Editing a minibinder against methionine–tRNA ligase

The binder covered a surface of bacterial methionine–tRNA ligase where nonpolar side chains from a short helix, strands and loops lay among charged ones. The binder itself was a 69-residue chain with three helices. All structures and outcomes here were computed, and none was measured in a laboratory.

Target sequence: MISIDEFKKTELKVGKVLKVEEIEGLDKLYKLTVDLGEEKPRTILAGVKQFLKPKDLKNKNIVVVANLEPKEVRGVLSEGMLLAAEDEKGQPTLISPVAKVSPGTVIR

Starting binder, the initial lead: SRERERERERLIRELRRRLAEALRAEGVSEFLIRIFQGLAEYYAADDDDLEEALRSLLERYRRFARRNS

Co-folded model of the target and the binder:
């Protein structure tokens, strides 16, 4: 069980995927360029490469955990984490607002 | 290669299992455990041994907990 105060320690935001790139040698991770309504877009590595194609991600709104410590992987700094739902086979699918909202919109 | 891919998949699964076990023992919520399990792929990508990857991931959680307490 989790308290509402503990839940609020995570910062969840809507991000818009501007670009999807592959990194040589990383077979599970895409490099995403994500607009979070900040001065500059963030780079976020997403472990969905085996399940989703770039067209499934580009220009889509996604849910981002925005207050995780950055992590460098193979020289690329990841500045957040994409949240996905898992279907009954454990395969990821995107979580997105049903209605139009701007990048950086807070999720609570 | 397919063999290296399968080894990485096994490492990710084991990292997630070990991380969850350790964090549950510390009383961490399933919500936060699942968020930090999502980072296992980052650590497995560097092909580090399981114990090193797990230690690093636990330290990352502990820094997060201190910053947001």
């Amino acid at each position: 069980m989790i308290s509402i105060d503990e839940f609020k320690k995570t910062e969840l935001k809507v991000g818009k995927v501007l670009k999807v790139e592959e990194i040589e040698g990383l077979d599970k991770l895409y490099k995403l360029t994500v607009d979070l309504g900040e001065e500059k877009p963030r780079t976020i590595l997403a472990g969905v490469k085996q399940f989703l194609k770039p067209k499934d991600l580009k220009n889509k709104n996604i849910v981002v955990v925005a207050n995780l410590e950055p992590k460098e992987v193979r020289g690329v700094l990841s500045e957040g984490m994409l949240l996905a739902a898992e279907d009954e086979k454990g395969q990821p699918t995107l979580i997105s607002p049903v209605a139009k909202v701007s990048p950086g919109t807070v999720i609570r | 290669s397919r063999e290296r891919e399968r080894e990485r998949e096994r490492l990710i699964r084991e990292l997630r299992r070990r991380l969850a076990e350790a964090l549950r023992a510390e009383g961490v919520s399933e919500f936060l455990i699942r968020i930090f399990q999502g980072l296992a792929e980052y650590y497995a990508a560097d092909d580090d041994d399981l114990e090193e990857a797990l230690r690093s991931l636990l330290e990352r959680y502990r820094r997060f907990a201190r910053r947001n307490s």

With binder edits L32F, Y43F and R60H, the target was predicted to be held far more weakly. L32 had rested on the target's E6, Y43 on its K71, and R60 on its E69, with a hydrogen bond to that residue's backbone. The variant had no reliable placement, so its contacts could not explain the loss.

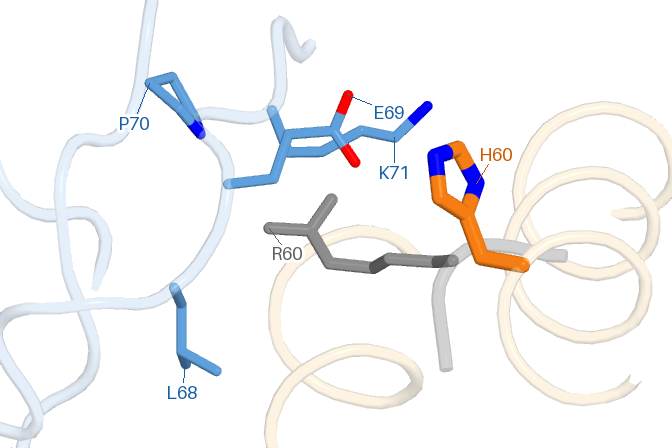
R60H overlaid on the earlier pose near target E69 and K71, with the old side chain gray, the new orange and target residues blue. Dashes in these pictures mark polar contacts in a single prediction; the text follows the consensus of the predictions, so the two can differ.

The predicted effect of R8M, L32Y and R60V on affinity was strongly detrimental. Methionine could not keep R8's salt bridge to target D27, nor valine supply R60's side-chain hydrogen bond. Either might have mattered, but the binding pose was uncertain.

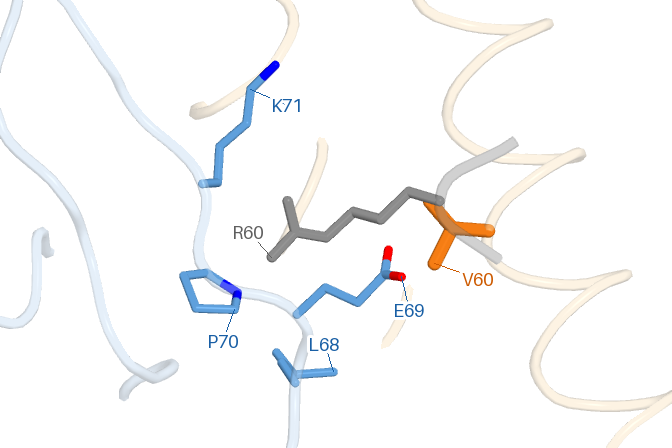
R60V beside target L68, E69, P70 and K71.

The E5R, F64V variant's modelled grip was much looser. Arginine removed a like-charge pairing with target D27, which looked helpful, while valine shrank a side chain that only grazed target K9, T10 and N67. No dependable pose emerged to settle the cause.

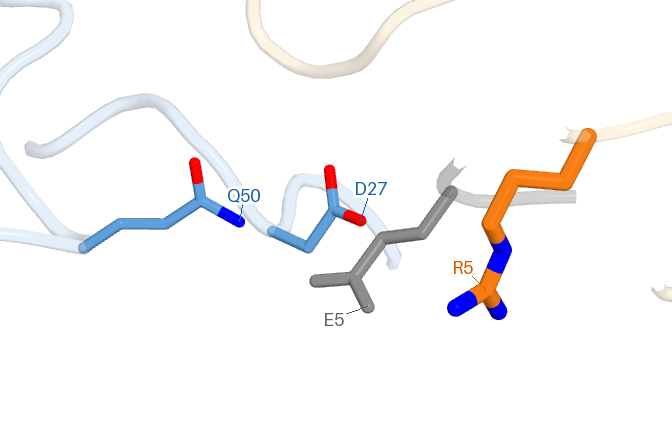
E5R overlaid on the earlier pose near target D27 and Q50.

Combining E9D, L39Q and F64W gave a predicted affinity gain, and this variant became the current lead. In the third helix, W64 packed against target K9, T10 and L68 and hydrogen-bonded to the backbone of target N67. D9 kept the salt bridge to target K28, and Q39 still lay against target M81. Tryptophan's larger ring and NH donor offered a plausible explanation, although no edit was tested alone.

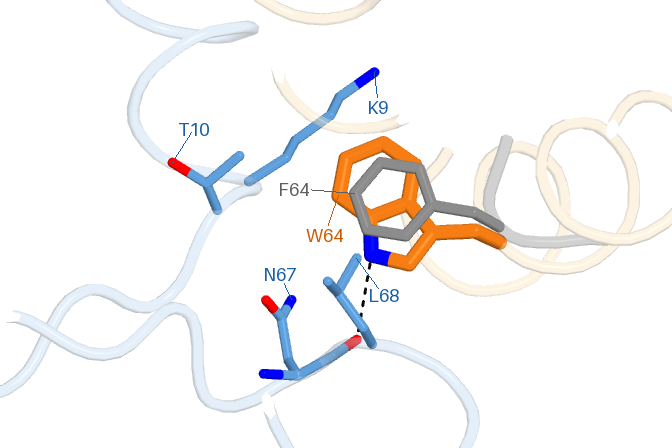
F64W beside target K9, T10, N67 and L68.

Adopting Q39W, Y42N and D46W was expected to weaken the hold greatly, and left no credible pose. Y42 had packed among target L29, L45, K71, V73 and S78, a largely nonpolar site probably ill suited to asparagine. Tryptophan also erased the charge that paired the binder's loop residue D46 with target R74.

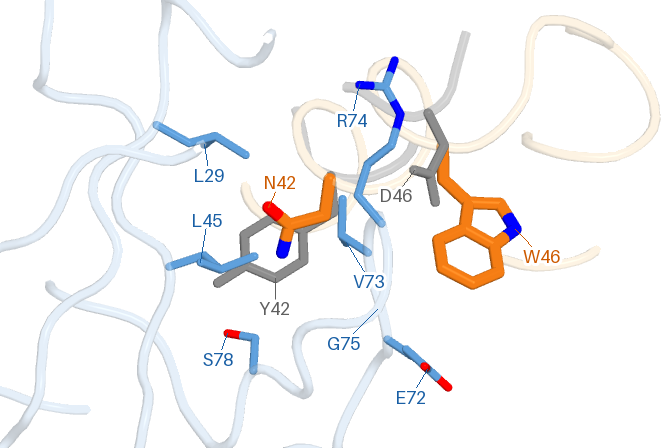
Y42N and D46W near target L29, L45, V73 and R74.

For L32F with N68K, the computed effect on affinity was severely harmful. F32 still touched target E6, and K68 packed on target K9 and formed a salt bridge to target E11. However, binder R60 lost its salt bridge to target E69 and its packing on target K71. A new ion pair thus did not guarantee improvement.

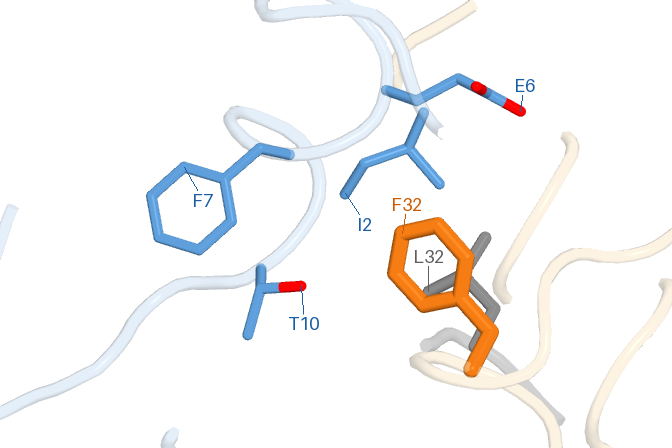
L32F beside target I2, E6, F7 and T10.

The F31E, A45V variant was predicted to grip far more loosely and had no trustworthy pose. F31 had covered target I2, F7 and T10, where burying a charge would probably be costly. Valine added bulk where the backbone of binder A45 had hydrogen-bonded to target R74.

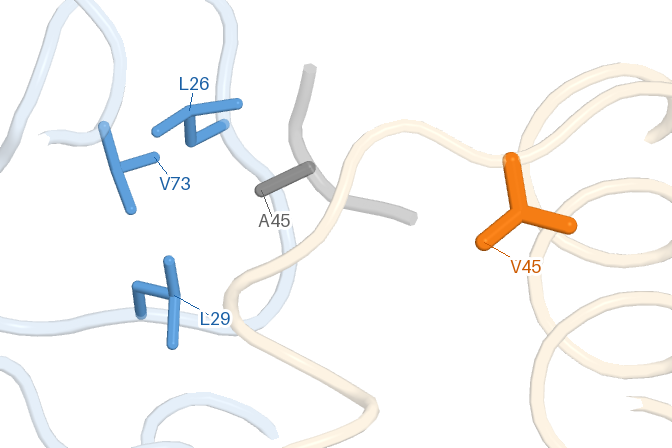
A45V overlaid on the earlier pose near target L26, L29 and V73.

D9P with F31L brought a large predicted affinity loss. Proline gave up the salt bridge to target K28 and may have distorted the first helix, where binder I12 also lost touch with that lysine. L31 still reached target I2 and F7 but no longer T10, suggesting that leucine covered this patch less well than a ring.

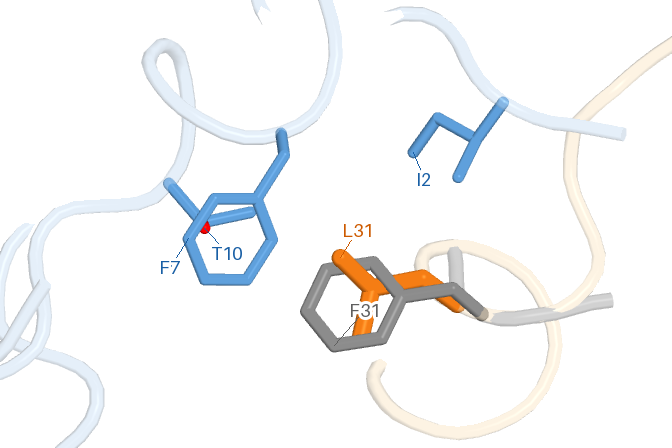
F31L beside target I2, F7 and T10.

Were S29D, I35A and Y43W adopted, the predicted hold would be much weaker. Aspartate put a negative charge where S29 had hydrogen-bonded to target E6, alanine shortened a side chain lying on target L68 and M81, and tryptophan enlarged the ring against target K71. Without a firm pose, these remained possible causes only.

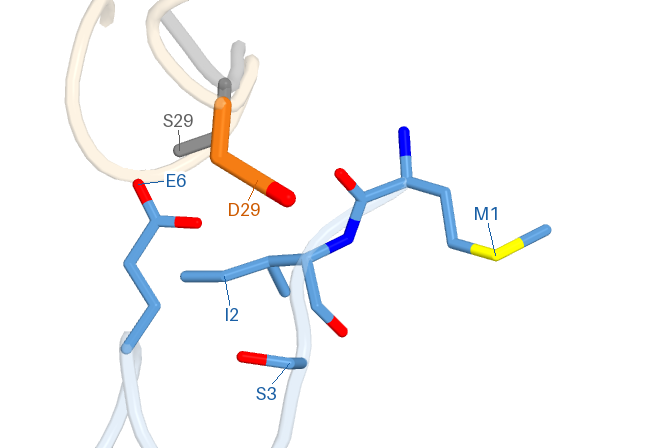
S29D overlaid on the earlier pose near target I2, S3 and E6.

The expected effect of E41P, Y42L and R60Y on affinity was beneficial, making this variant the current lead. P41 packed on target G47, which glutamate had only brushed. L42 gave up tyrosine's hydrogen bonds and some packing but stayed against target L45, K71 and V73, suggesting that a nonpolar side chain sufficed there. Y60 lost arginine's salt bridge to target E69 but kept the packing and backbone hydrogen bond with it. Elsewhere, binder R8 settled against target D27 and K28. Credit could not be divided among the edits.

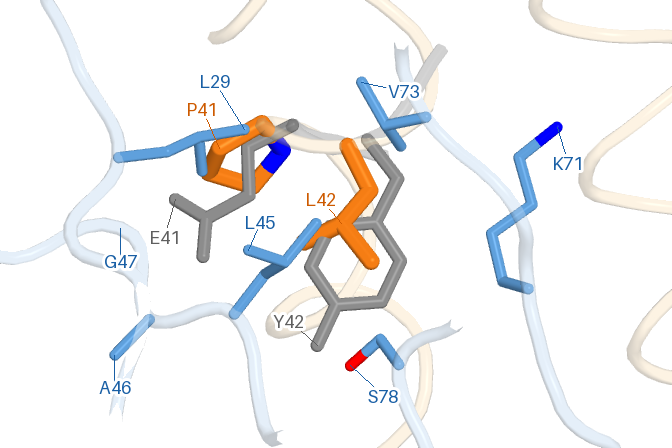
Y42L and E41P near target L45, G47, K71 and V73.

The E5Q, I35V, L42H variant's computed grip was far looser, with no convincing pose. Glutamine removed the like charge near target D27, but valine shortened the reach toward target M81, and histidine brought polarity to the site by target L45 and V73, perhaps unfavorably.

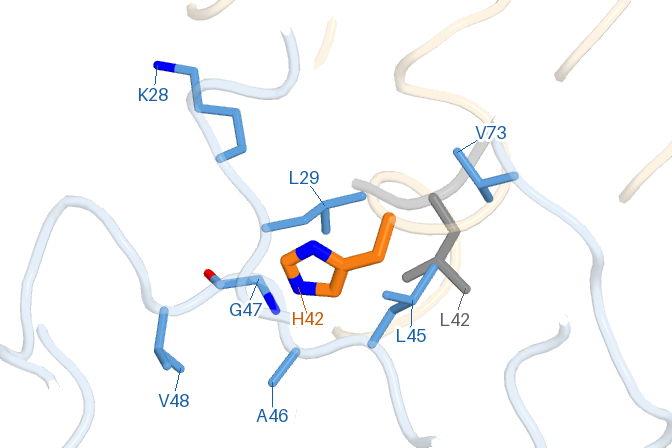
L42H overlaid on the earlier pose near target L29, L45 and V73.

D9Q, S29A and F36Y produced a steep predicted drop in affinity. Q9 traded the salt bridge for hydrogen bonds to target K28 and Q50, while Y36 stayed on target L68. A29 lost serine's hydrogen bond to target E6, and binder L32 also slipped off that glutamate. The lost polar anchors may have outweighed the new bonds.

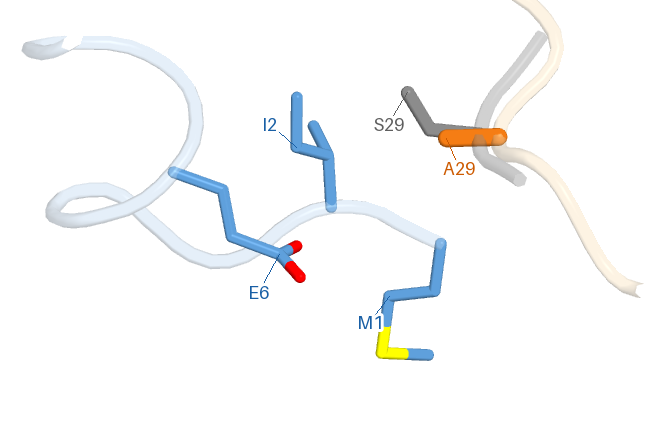
S29A beside target M1, I2 and E6.

Under Q39Y, D46W and W64E, the modelled hold weakened greatly and the pose became uncertain. Tyrosine added bulk against target L68 and M81, and tryptophan again removed the pairing with target R74. Glutamate lacked both the ring that had covered target K9, T10 and L68 and the donor for the backbone of target N67.

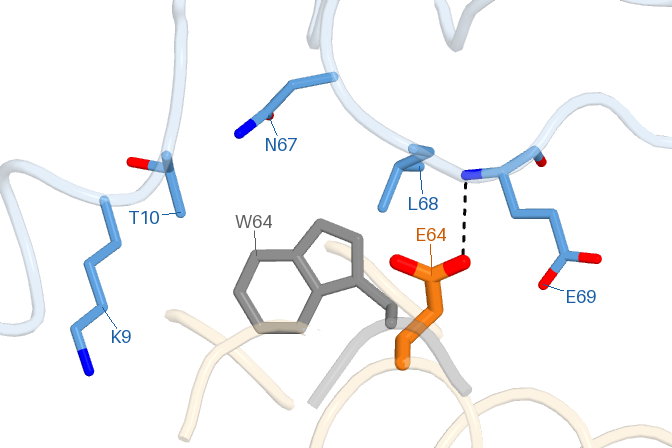
W64E beside target K9, T10, N67 and L68.

The predicted effect of P41H, W64S and N68E on affinity was very damaging. Histidine replaced the compact proline against target G47, glutamate replaced an asparagine lying on target K9, and serine was probably too small to fill tryptophan's place. No reliable pose was available to check this.

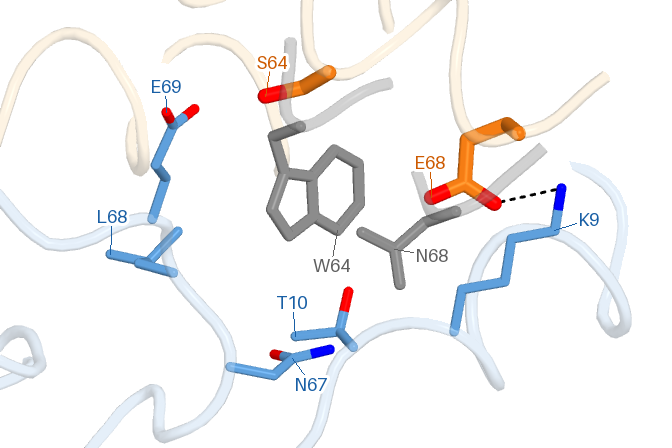
W64S and N68E near target K9, T10, N67 and L68.

The F31Y, Y43F variant's predicted grip was tighter, and it became the current lead. Y31 kept the ring against target I2, F7 and T10 and added a hydrogen bond to the threonine, a likely benefit. F43 stayed on target K71 without a hydroxyl, while binder R63 lost its salt bridge to target E69. Y43F had also appeared in a poor variant, so its effect evidently depended on context or was masked there.

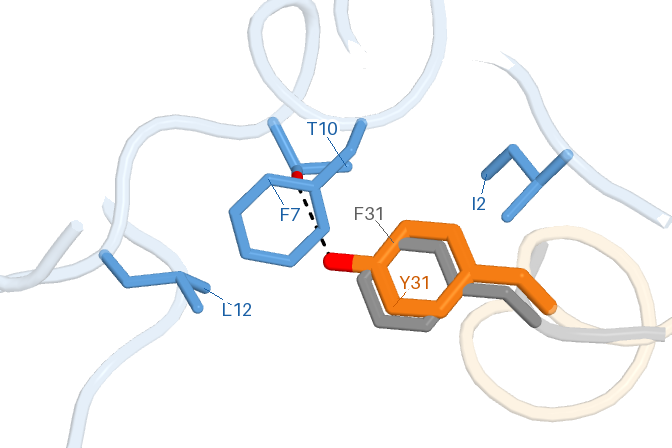
F31Y beside target I2, F7, T10 and L12.

G38V with A45L led to a large predicted affinity loss and no settled pose. G38 had lightly touched target M81, and A45 had skimmed target L26, L29, V73 and R74. Larger side chains may have crowded these spots, consistent with the earlier variant containing A45V.

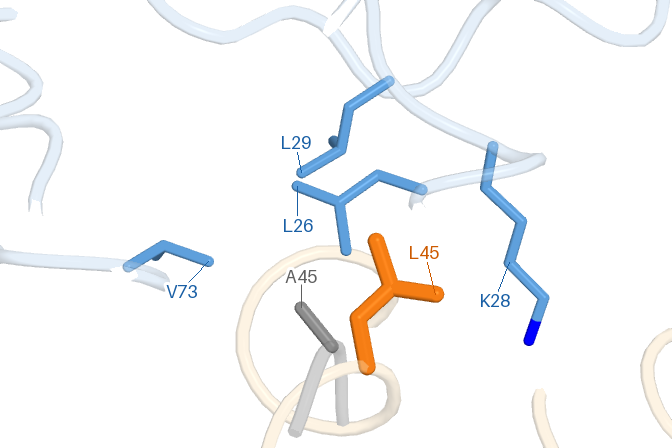
A45L beside target L26, K28, L29 and V73.

With F36I, D46W and R67Y, the target was expected to be held much more weakly, in no well-defined pose. Isoleucine replaced the ring on target L68, and the other edits removed charges paired with target R74 and E69. Every variant containing D46W fared badly, though it never appeared alone.

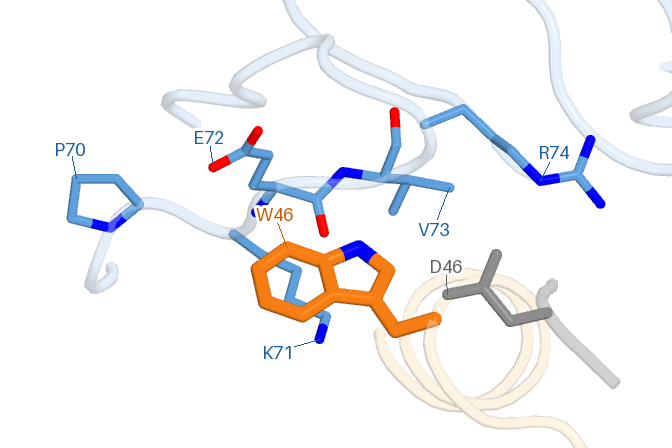
D46W overlaid on the earlier pose near target E72, V73 and R74.

The best design carried E9D, F31Y, L39Q, E41P, Y42L, Y43F, R60Y and F64W. It was predicted to bind far better than the start, with a confidently modelled interface.

Final binder: SRERERERDRLIRELRRRLAEALRAEGVSEYLIRIFQGQAPLFAADDDDLEEALRSLLEYYRRWARRNS

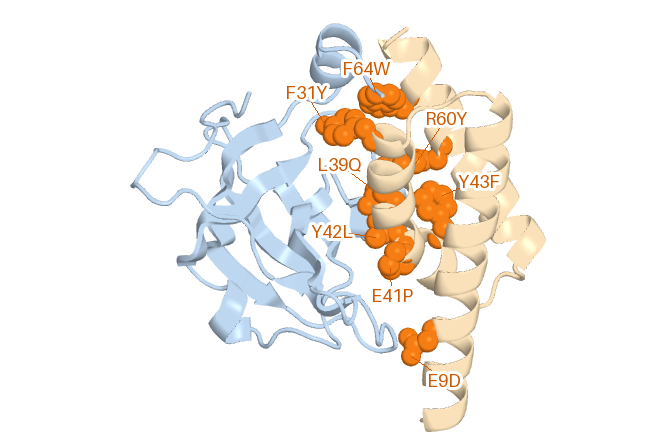
The final complex, with the target pale blue, the binder pale orange and side chains differing from the start as orange spheres.

The predictions favored aromatic rings that also offered a hydrogen bond: binder Y31 over target I2, F7 and T10, Y60 at target E69, and W64 between target K9, T10 and L68. Between these, they favored nonpolar packing from binder I35 on target M81, F36 on target L68, L42 on target L45 and V73, and F43 on target K71, with a compact P41 at target G47. Polar anchors completed the interface, pairing binder R8 with target D27, D9 with K28, S29 with E6, D46 with R74 and R67 with E69.

Because edits always came in groups, the cautions were tentative. The predictions disfavored added bulk at binder positions 32, 38 and 45, loss of the ring at 31 or 64, asparagine or histidine at 42, and removal of the acidic side chains at 9 and 46.